User: The target is the RRM domain of human heterogeneous nuclear ribonucleoprotein L-like.

Target sequence: NKVLLLSIQNPLYPITVDVLYTVCNPVGKVQRIVIFKRNGIQAMVEFESVLCAQKAKAALNGADIYAGCCTLKIEYARP

Starting minibinder: GKKELIRIKVGKYEIEEEIAYKVSPLEALEKYKRALEMFIMAIRMSKDRDKKAIKEAKKLIKIIEKLIEEVKSQ

The two are predicted to dock like this:
Amino acid sequence: NKVLLLSIQNPLYPITVDVLYTVCNPVGKVQRIVIFKRNGIQAMVEFESVLCAQKAKAALNGADIYAGCCTLKIEYARP
Amino acid sequence: GKKELIRIKVGKYEIEEEIAYKVSPLEALEKYKRALEMFIMAIRMSKDRDKKAIKEAKKLIKIIEKLIEEVKSQ
């Protein structure tokens, strides 16, 4: 699957499409990003390929977008 | 090129997507449809599995599909 679900934990700073693109695109080419906001922040990121998604998940899962916060929890999306 | 931010509200949720500036009406509609499809995937993966939000998103997708067909048949 080339789509990942990103859940952002402890989002102390704004999480925008541009921020997520900047973080994801170097580790796996991004095709599109959709952010969902309610009481928390989640995003679906569609990559160019399954390999791109695999690389991004491996590189970024558990990483903080900003030091000490905004931690990425990454799962493969299920259709 | 320049990008626009689109926002879609489905119940209590707000969906945001960035699209290229000055895309065609058909291209915009296809992007709205895909954003709603990805939203449904996210809700299905959540613990609460908000069925009402899914039904609302599916209604919007059907409306968009009809609009796409109208644009194509002009």
């Amino acid at each position: 699957n080339k789509v990942l679900l990103l859940s952002i934990q402890n989002p102390l700073y704004p999480i925008t499409v541009d921020v997520l693109y900047t973080v994801c695109n170097p580790v796996g080419k991004v095709q599109r990003i959709v952010i969902f906001k309610r009481n928390g922040i989640q995003a679906m990121v569609e990559f160019e390929s399954v390999l791109c998604a695999q690389k991004a998940k491996a590189a970024l899962n558990g990483a903080d977008i900003y030091a000490g916060c905004c931690t990425l929890k990454i799962e493969y999306a299920r259709p | 090129g320049k990008k626009e931010l689109i926002r879609i509200k489905v119940g209590k949720y707000e969906i945001e997507e960035e699209i290229a500036y000055k895309v065609s009406p058909l291209e915009a509609l296809e992007k709205y449809k895909r954003a709603l499809e990805m939203f449904i995937m996210a809700i299905r993966m959540s613990k609460d599995r908000d069925k009402k939000a899914i039904k609302e998103a599916k209604k919007l997708i059907k409306i968009i599909e009809k609009l796409i067909e109208e644009v194509k048949s002009q």

Model: All structures and binding effects discussed here are predicted by computation, not measured in a laboratory.

User: Explain what E18K does to the minibinder's binding.

Model: It leaves predicted binding about unchanged. E18, on the binder's second strand, rests against target V17. The mutant cannot be placed reliably on the target, so the lysine's contacts are unknown. The starting design remains the parent, meaning the best design so far, on which each change is made.

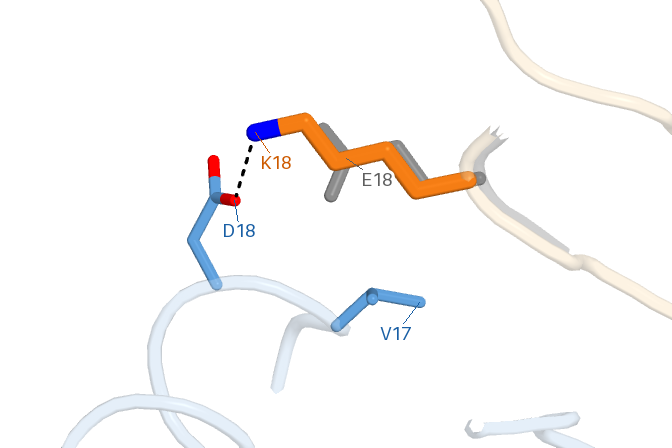
E18K near target V17 and D18, with the old side chain gray, the new one orange and target residues blue. The close-ups each come from a single predicted structure, whose polar contacts are dashed; only those that persist from model to model count as bonds in the text.

User: Give me a call on E14D with E17A: keep, cut, or indifferent?

Model: Cut; predicted binding worsens. Both sit on the second strand, where E14 makes a backbone hydrogen bond with target K37, and E17 forms a salt bridge with target R32 and touches target V34. Alanine cannot form that bridge, a plausible cost, but the mutant's pose is uncertain and either change could be responsible.

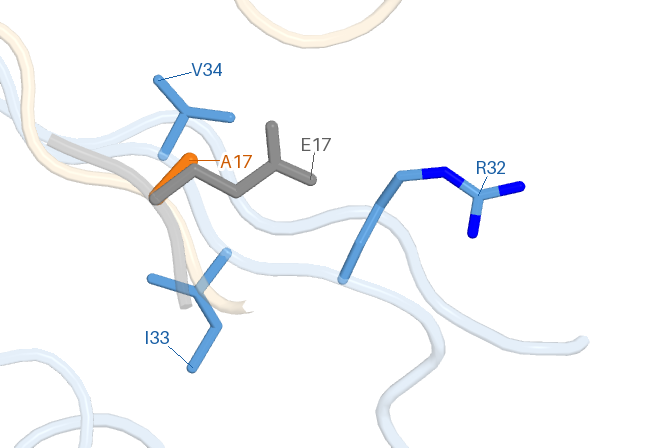
E17A beside target R32, I33 and V34.

User: What happens to affinity when F39R is introduced?

Model: Predicted affinity falls. F39, on the binder's first helix, lies against target F36. There is no dependable pose for the arginine mutant, but a charged group is probably a poor partner for that nonpolar ring.

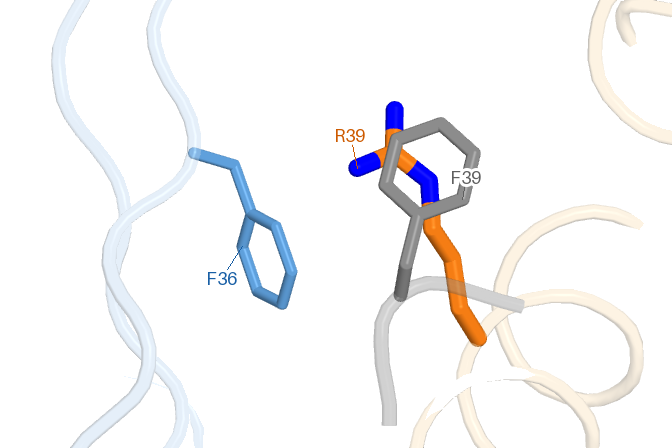
F39R laid onto the parent's pose, next to target F36.

User: Where does the E17K mutant land relative to the parent?

Model: Below it in predicted binding. Lysine puts a positive charge where glutamate pairs with positive target R32. The new geometry is unresolved, but both mutants that remove this acid fare worse, which suggests the salt bridge matters.

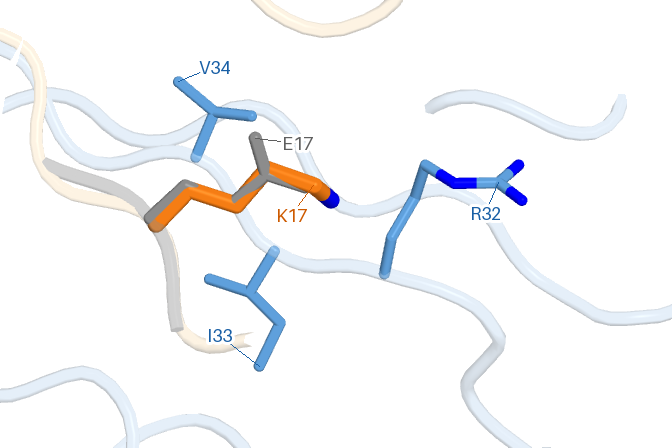
E17K with target R32, I33 and V34.

User: If we make Y13H, do we lose affinity?

Model: Yes, modelled affinity falls. Y13, on the binder's second strand, leans on target R38. Histidine's smaller, more polar ring may offer the arginine a poorer surface, though no trustworthy pose is available to show this.

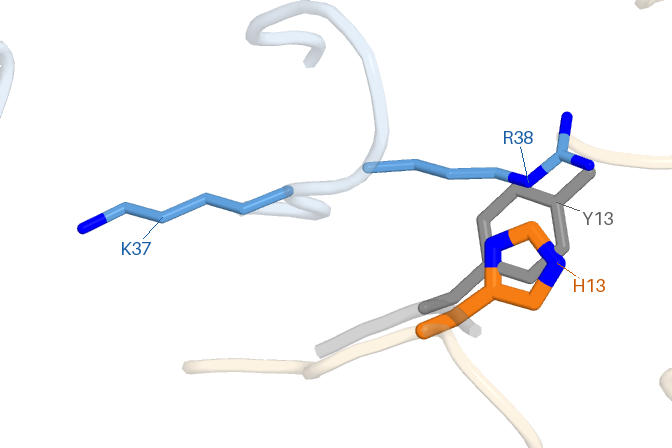
Y13H beside target K37 and R38.

User: How is the thermodynamic favourability of binding affected by M41Y with R44L?

Model: It is predicted to go down. On the binder's first helix, M41 touches P79 in a target loop, while R44 has no lasting target contact. A rigid tyrosine might fit less easily than flexible methionine, but the mutant's placement is unclear and the two effects cannot be separated.

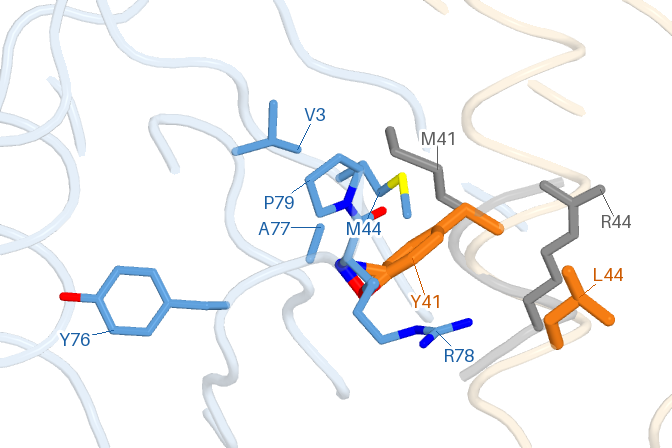
M41Y and R44L with target residues including M44, A77 and P79.

User: Explain what K12G does to binding.

Model: It enhances predicted binding, and this mutant becomes the parent. K12, in a binder loop, presses against target R38, bringing like charges together. Glycine only grazes target K37 and R38. Relief of repulsion is a likely reason, and glycine may also let the loop turn more easily. The gain comes even though binder M38 loses contact with target V34.

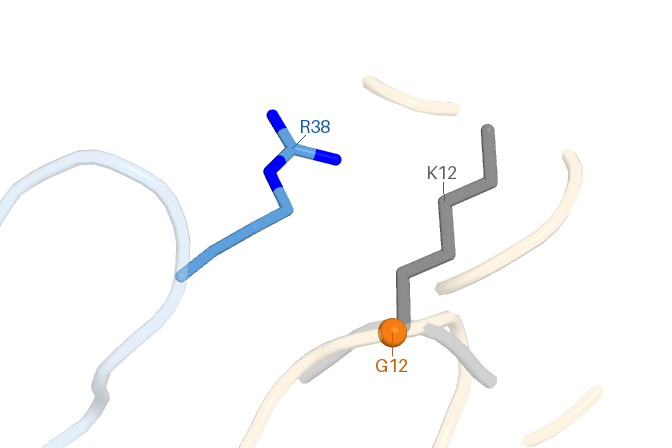
K12G next to target R38.

User: Give me a call on Y13L: keep, cut, or indifferent?

Model: Cut; predicted binding is far worse. In this parent, Y13 both lies against target R38 and hydrogen-bonds to it. Leucine's position is uncertain, but since histidine also falls short, a broad aromatic face seems to suit the arginine's flat, charged end.

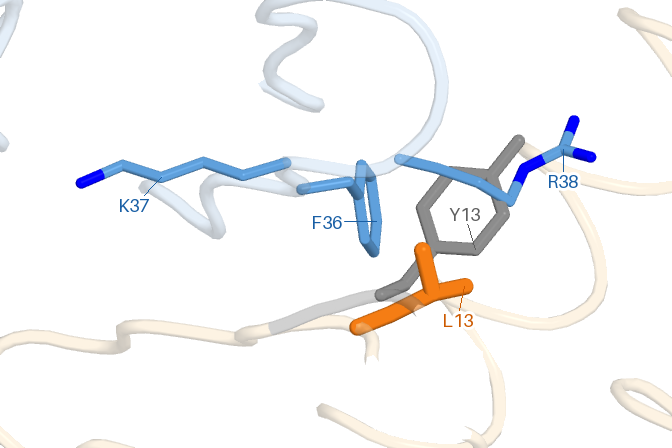
Y13L with target F36, K37 and R38.

User: What happens to affinity with F39L?

Model: Computed affinity rises, so L39 is carried forward. Like phenylalanine, leucine sits against target F36. Elsewhere, binder M38 regains target V34 and the backbone of binder K31 hydrogen-bonds to target R32, although binder E18 now lies near the like charge of target D18. Leucine stays nonpolar, unlike arginine, and its smaller size may let the helix settle better.

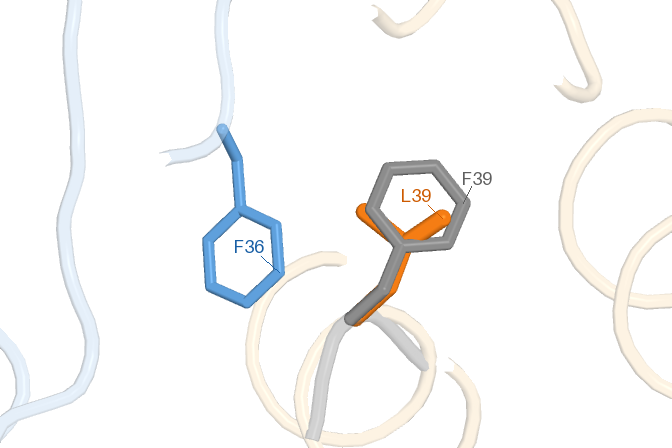
F39L beside target F36.

User: Where does E14I land relative to the parent?

Model: Above it in the predictions, making it the new parent. Either residue at binder position 14 hydrogen-bonds to target K37 backbone to backbone, so the contacts do not explain the gain. One possibility is that isoleucine, whose beta-branched shape favors strands, steadies the pairing with the target's sheet.

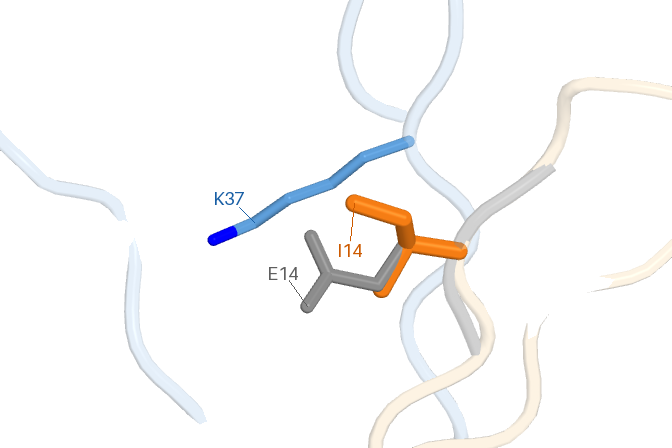
E14I next to target K37.

User: If we make E18F, do we lose affinity?

Model: Yes, affinity is expected to fall. Phenylalanine touches V17 on a target helix, just as glutamate does. The contacts give no clear cause, but a larger nonpolar side chain beside a nonpolar target residue is evidently no guarantee of improvement.

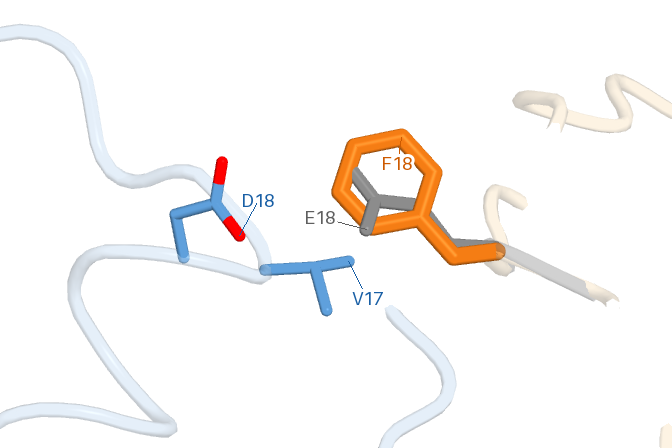
E18F near target V17 and D18.

User: How does E16R affect the favourability of binding?

Model: It goes down sharply in the prediction. Binder E16 pairs its backbone with target I35, while its side chain lies along target K37 and forms a salt bridge with it. The mutant has no reliable pose. Arginine presumably turns attraction into repulsion, which could also disturb the strand pairing.

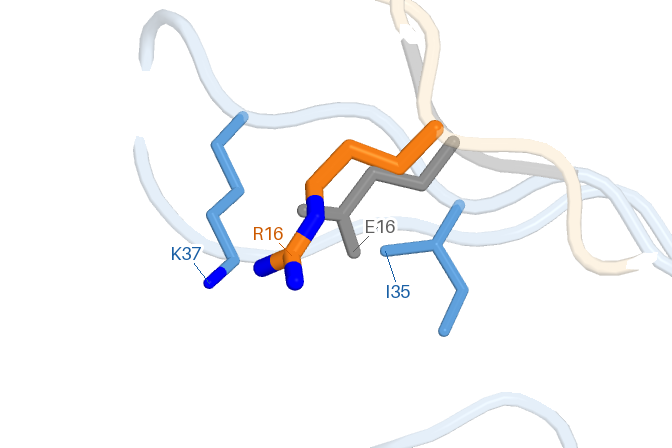
E16R with target I35 and K37.

User: Explain what E18K does to binding in the current parent.

Model: It leaves predicted binding essentially unchanged, so E18 stays. Lysine keeps the contact with target V17 and adds a salt bridge to target D18. The bridge brings no clear benefit, perhaps because pairing the charges barely repays the cost of taking them away from water.

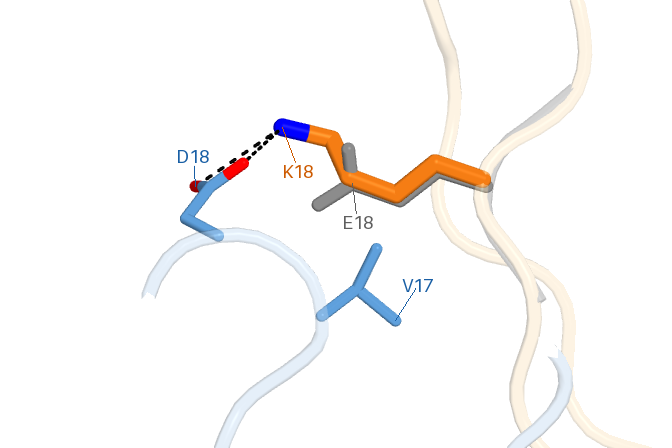
E18K beside target V17 and D18.

User: Keep, cut, or indifferent on Y13E with M38I?

Model: Cut; modelled binding worsens greatly. Binder Y13 rests on target R38, and M38 reaches from the binder's first helix to target V34 and M44. Losing the ring may hurt even when an opposite charge replaces it, and isoleucine may lack methionine's reach. With both changed and no credible pose, neither can be singled out.

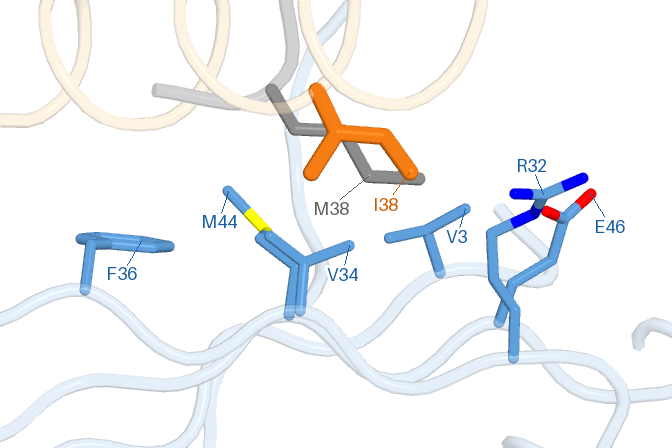
M38I among target residues including V34, F36 and M44.

User: What happens to affinity when A53R is introduced?

Model: Predicted affinity falls steeply. A53, on the binder's second helix, only brushes target R38. Where the new arginine would sit is unclear, but it could both crowd and repel that residue, in keeping with the benefit of removing binder K12.

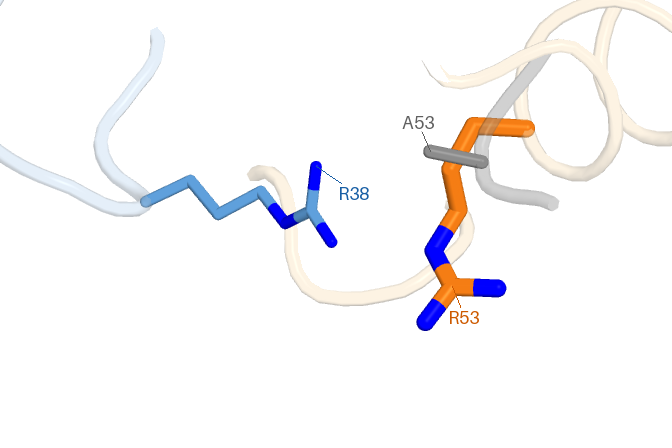
A53R near target R38.

User: Where does the mutant with Y13F and Y32K land?

Model: Above the parent in predicted binding, and both changes are carried forward. Binder F13 keeps a ring against target R38, suggesting that the hydroxyl is dispensable. Binder position 32, on the first helix, has no persistent target contact before or after. Its neighbour K31 now rests against target R32 despite their like charges. These contacts do not reveal which change brings the gain.

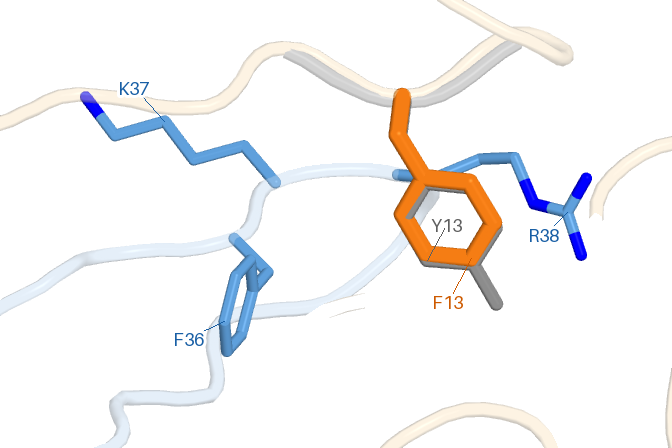
Y13F with target F36, K37 and R38.

User: If we make M45K, do we lose affinity?

Model: Yes, computed affinity falls. M45, on the binder's first helix, nestles against target L5, E75, A77 and R78. Lysine keeps all but R78, and adds a salt bridge to target E75 and a hydrogen bond to the backbone of target Y76. Meanwhile, binder M41 loses target P79. The polar bonds apparently fail to offset the lost packing and the cost of a charge in a partly nonpolar site.

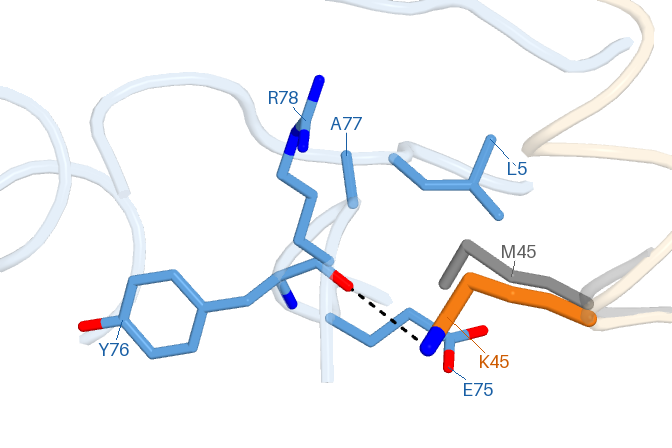
M45K among target L5, E75, Y76, A77 and R78.

User: How is the favourability of binding affected by K9L?

Model: It is predicted to be largely unaffected, and the parent keeps K9. Neither lysine nor leucine at this position on the binder's first strand makes sustained contact with the target, which fits the flat result.

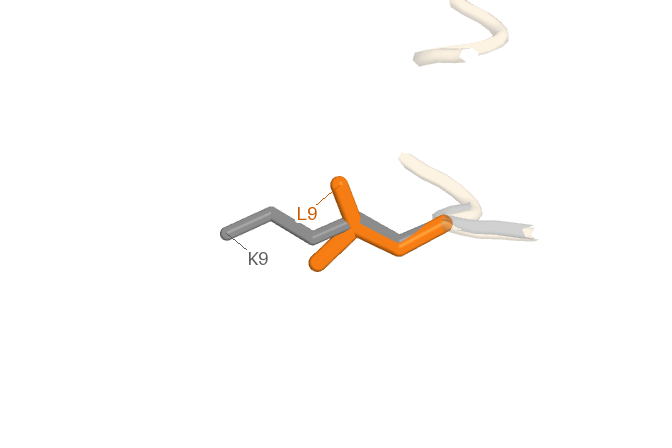
K9L, with no target residue close enough to be drawn.

User: Explain what A42K does to binding.

Model: It severely impairs predicted binding, so A42 stays. This alanine on the binder's first helix sits directly against target F36. The mutant cannot be positioned with confidence, but a spot that suits a methyl group probably has little room for a long, charged side chain.

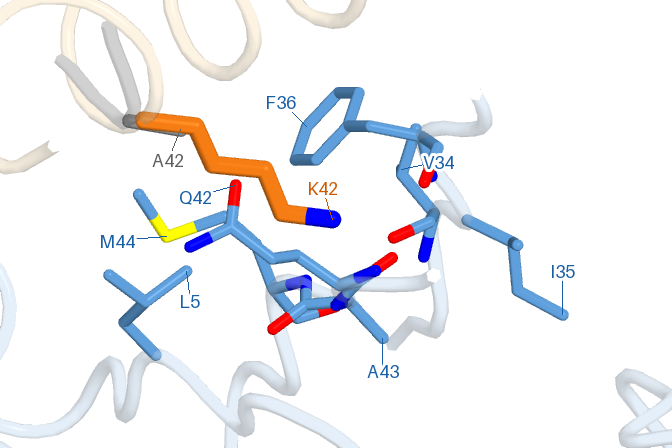
A42K laid onto the parent's pose, with target residues including L5, F36 and M44.

User: Which design is best overall, and what does this target want from a binder?

Model: The best carries K12G, Y13F, E14I, Y32K and F39L. It is predicted to bind far better than the starting design, and its interface is modelled with confidence.

Final sequence: GKKELIRIKVGGFIIEEEIAYKVSPLEALEKKKRALEMLIMAIRMSKDRDKKAIKEAKKLIKIIEKLIEEVKSQ

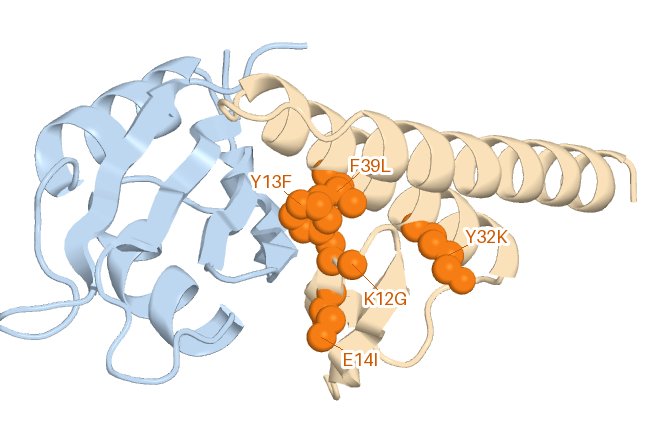
The whole final complex, with the target pale blue, the binder pale orange and side chains that differ from the start as orange spheres.

The predictions favor a binder strand that pairs with the target's sheet, through the backbones of binder I14 and E16 and target K37 and I35. They favor acids facing the target's basic residues, with binder E16 at target K37 and binder E17 at target R32. Around target R38, they prefer a six-membered aromatic ring at binder position 13 and small, uncharged residues at 12 and 53. In the final model, that arginine also forms a salt bridge with binder D50 and a hydrogen bond with the backbone of binder G11, though no mutant tests either.

Across the face of the sheet, the predictions favor nonpolar side chains. Binder I15, M38, L39 and A42 gather around target F36, with leucine the best residue tried at 39 and alanine preferred at 42. Binder M41 and M45 extend the packing toward target P79 and L5.

They disfavor positive charges at binder positions 12, 16, 17, 39, 42, 45 and 53, histidine or leucine at 13, and phenylalanine at 18. An added salt bridge is not enough by itself to improve predicted binding, particularly where it comes at the expense of nonpolar packing.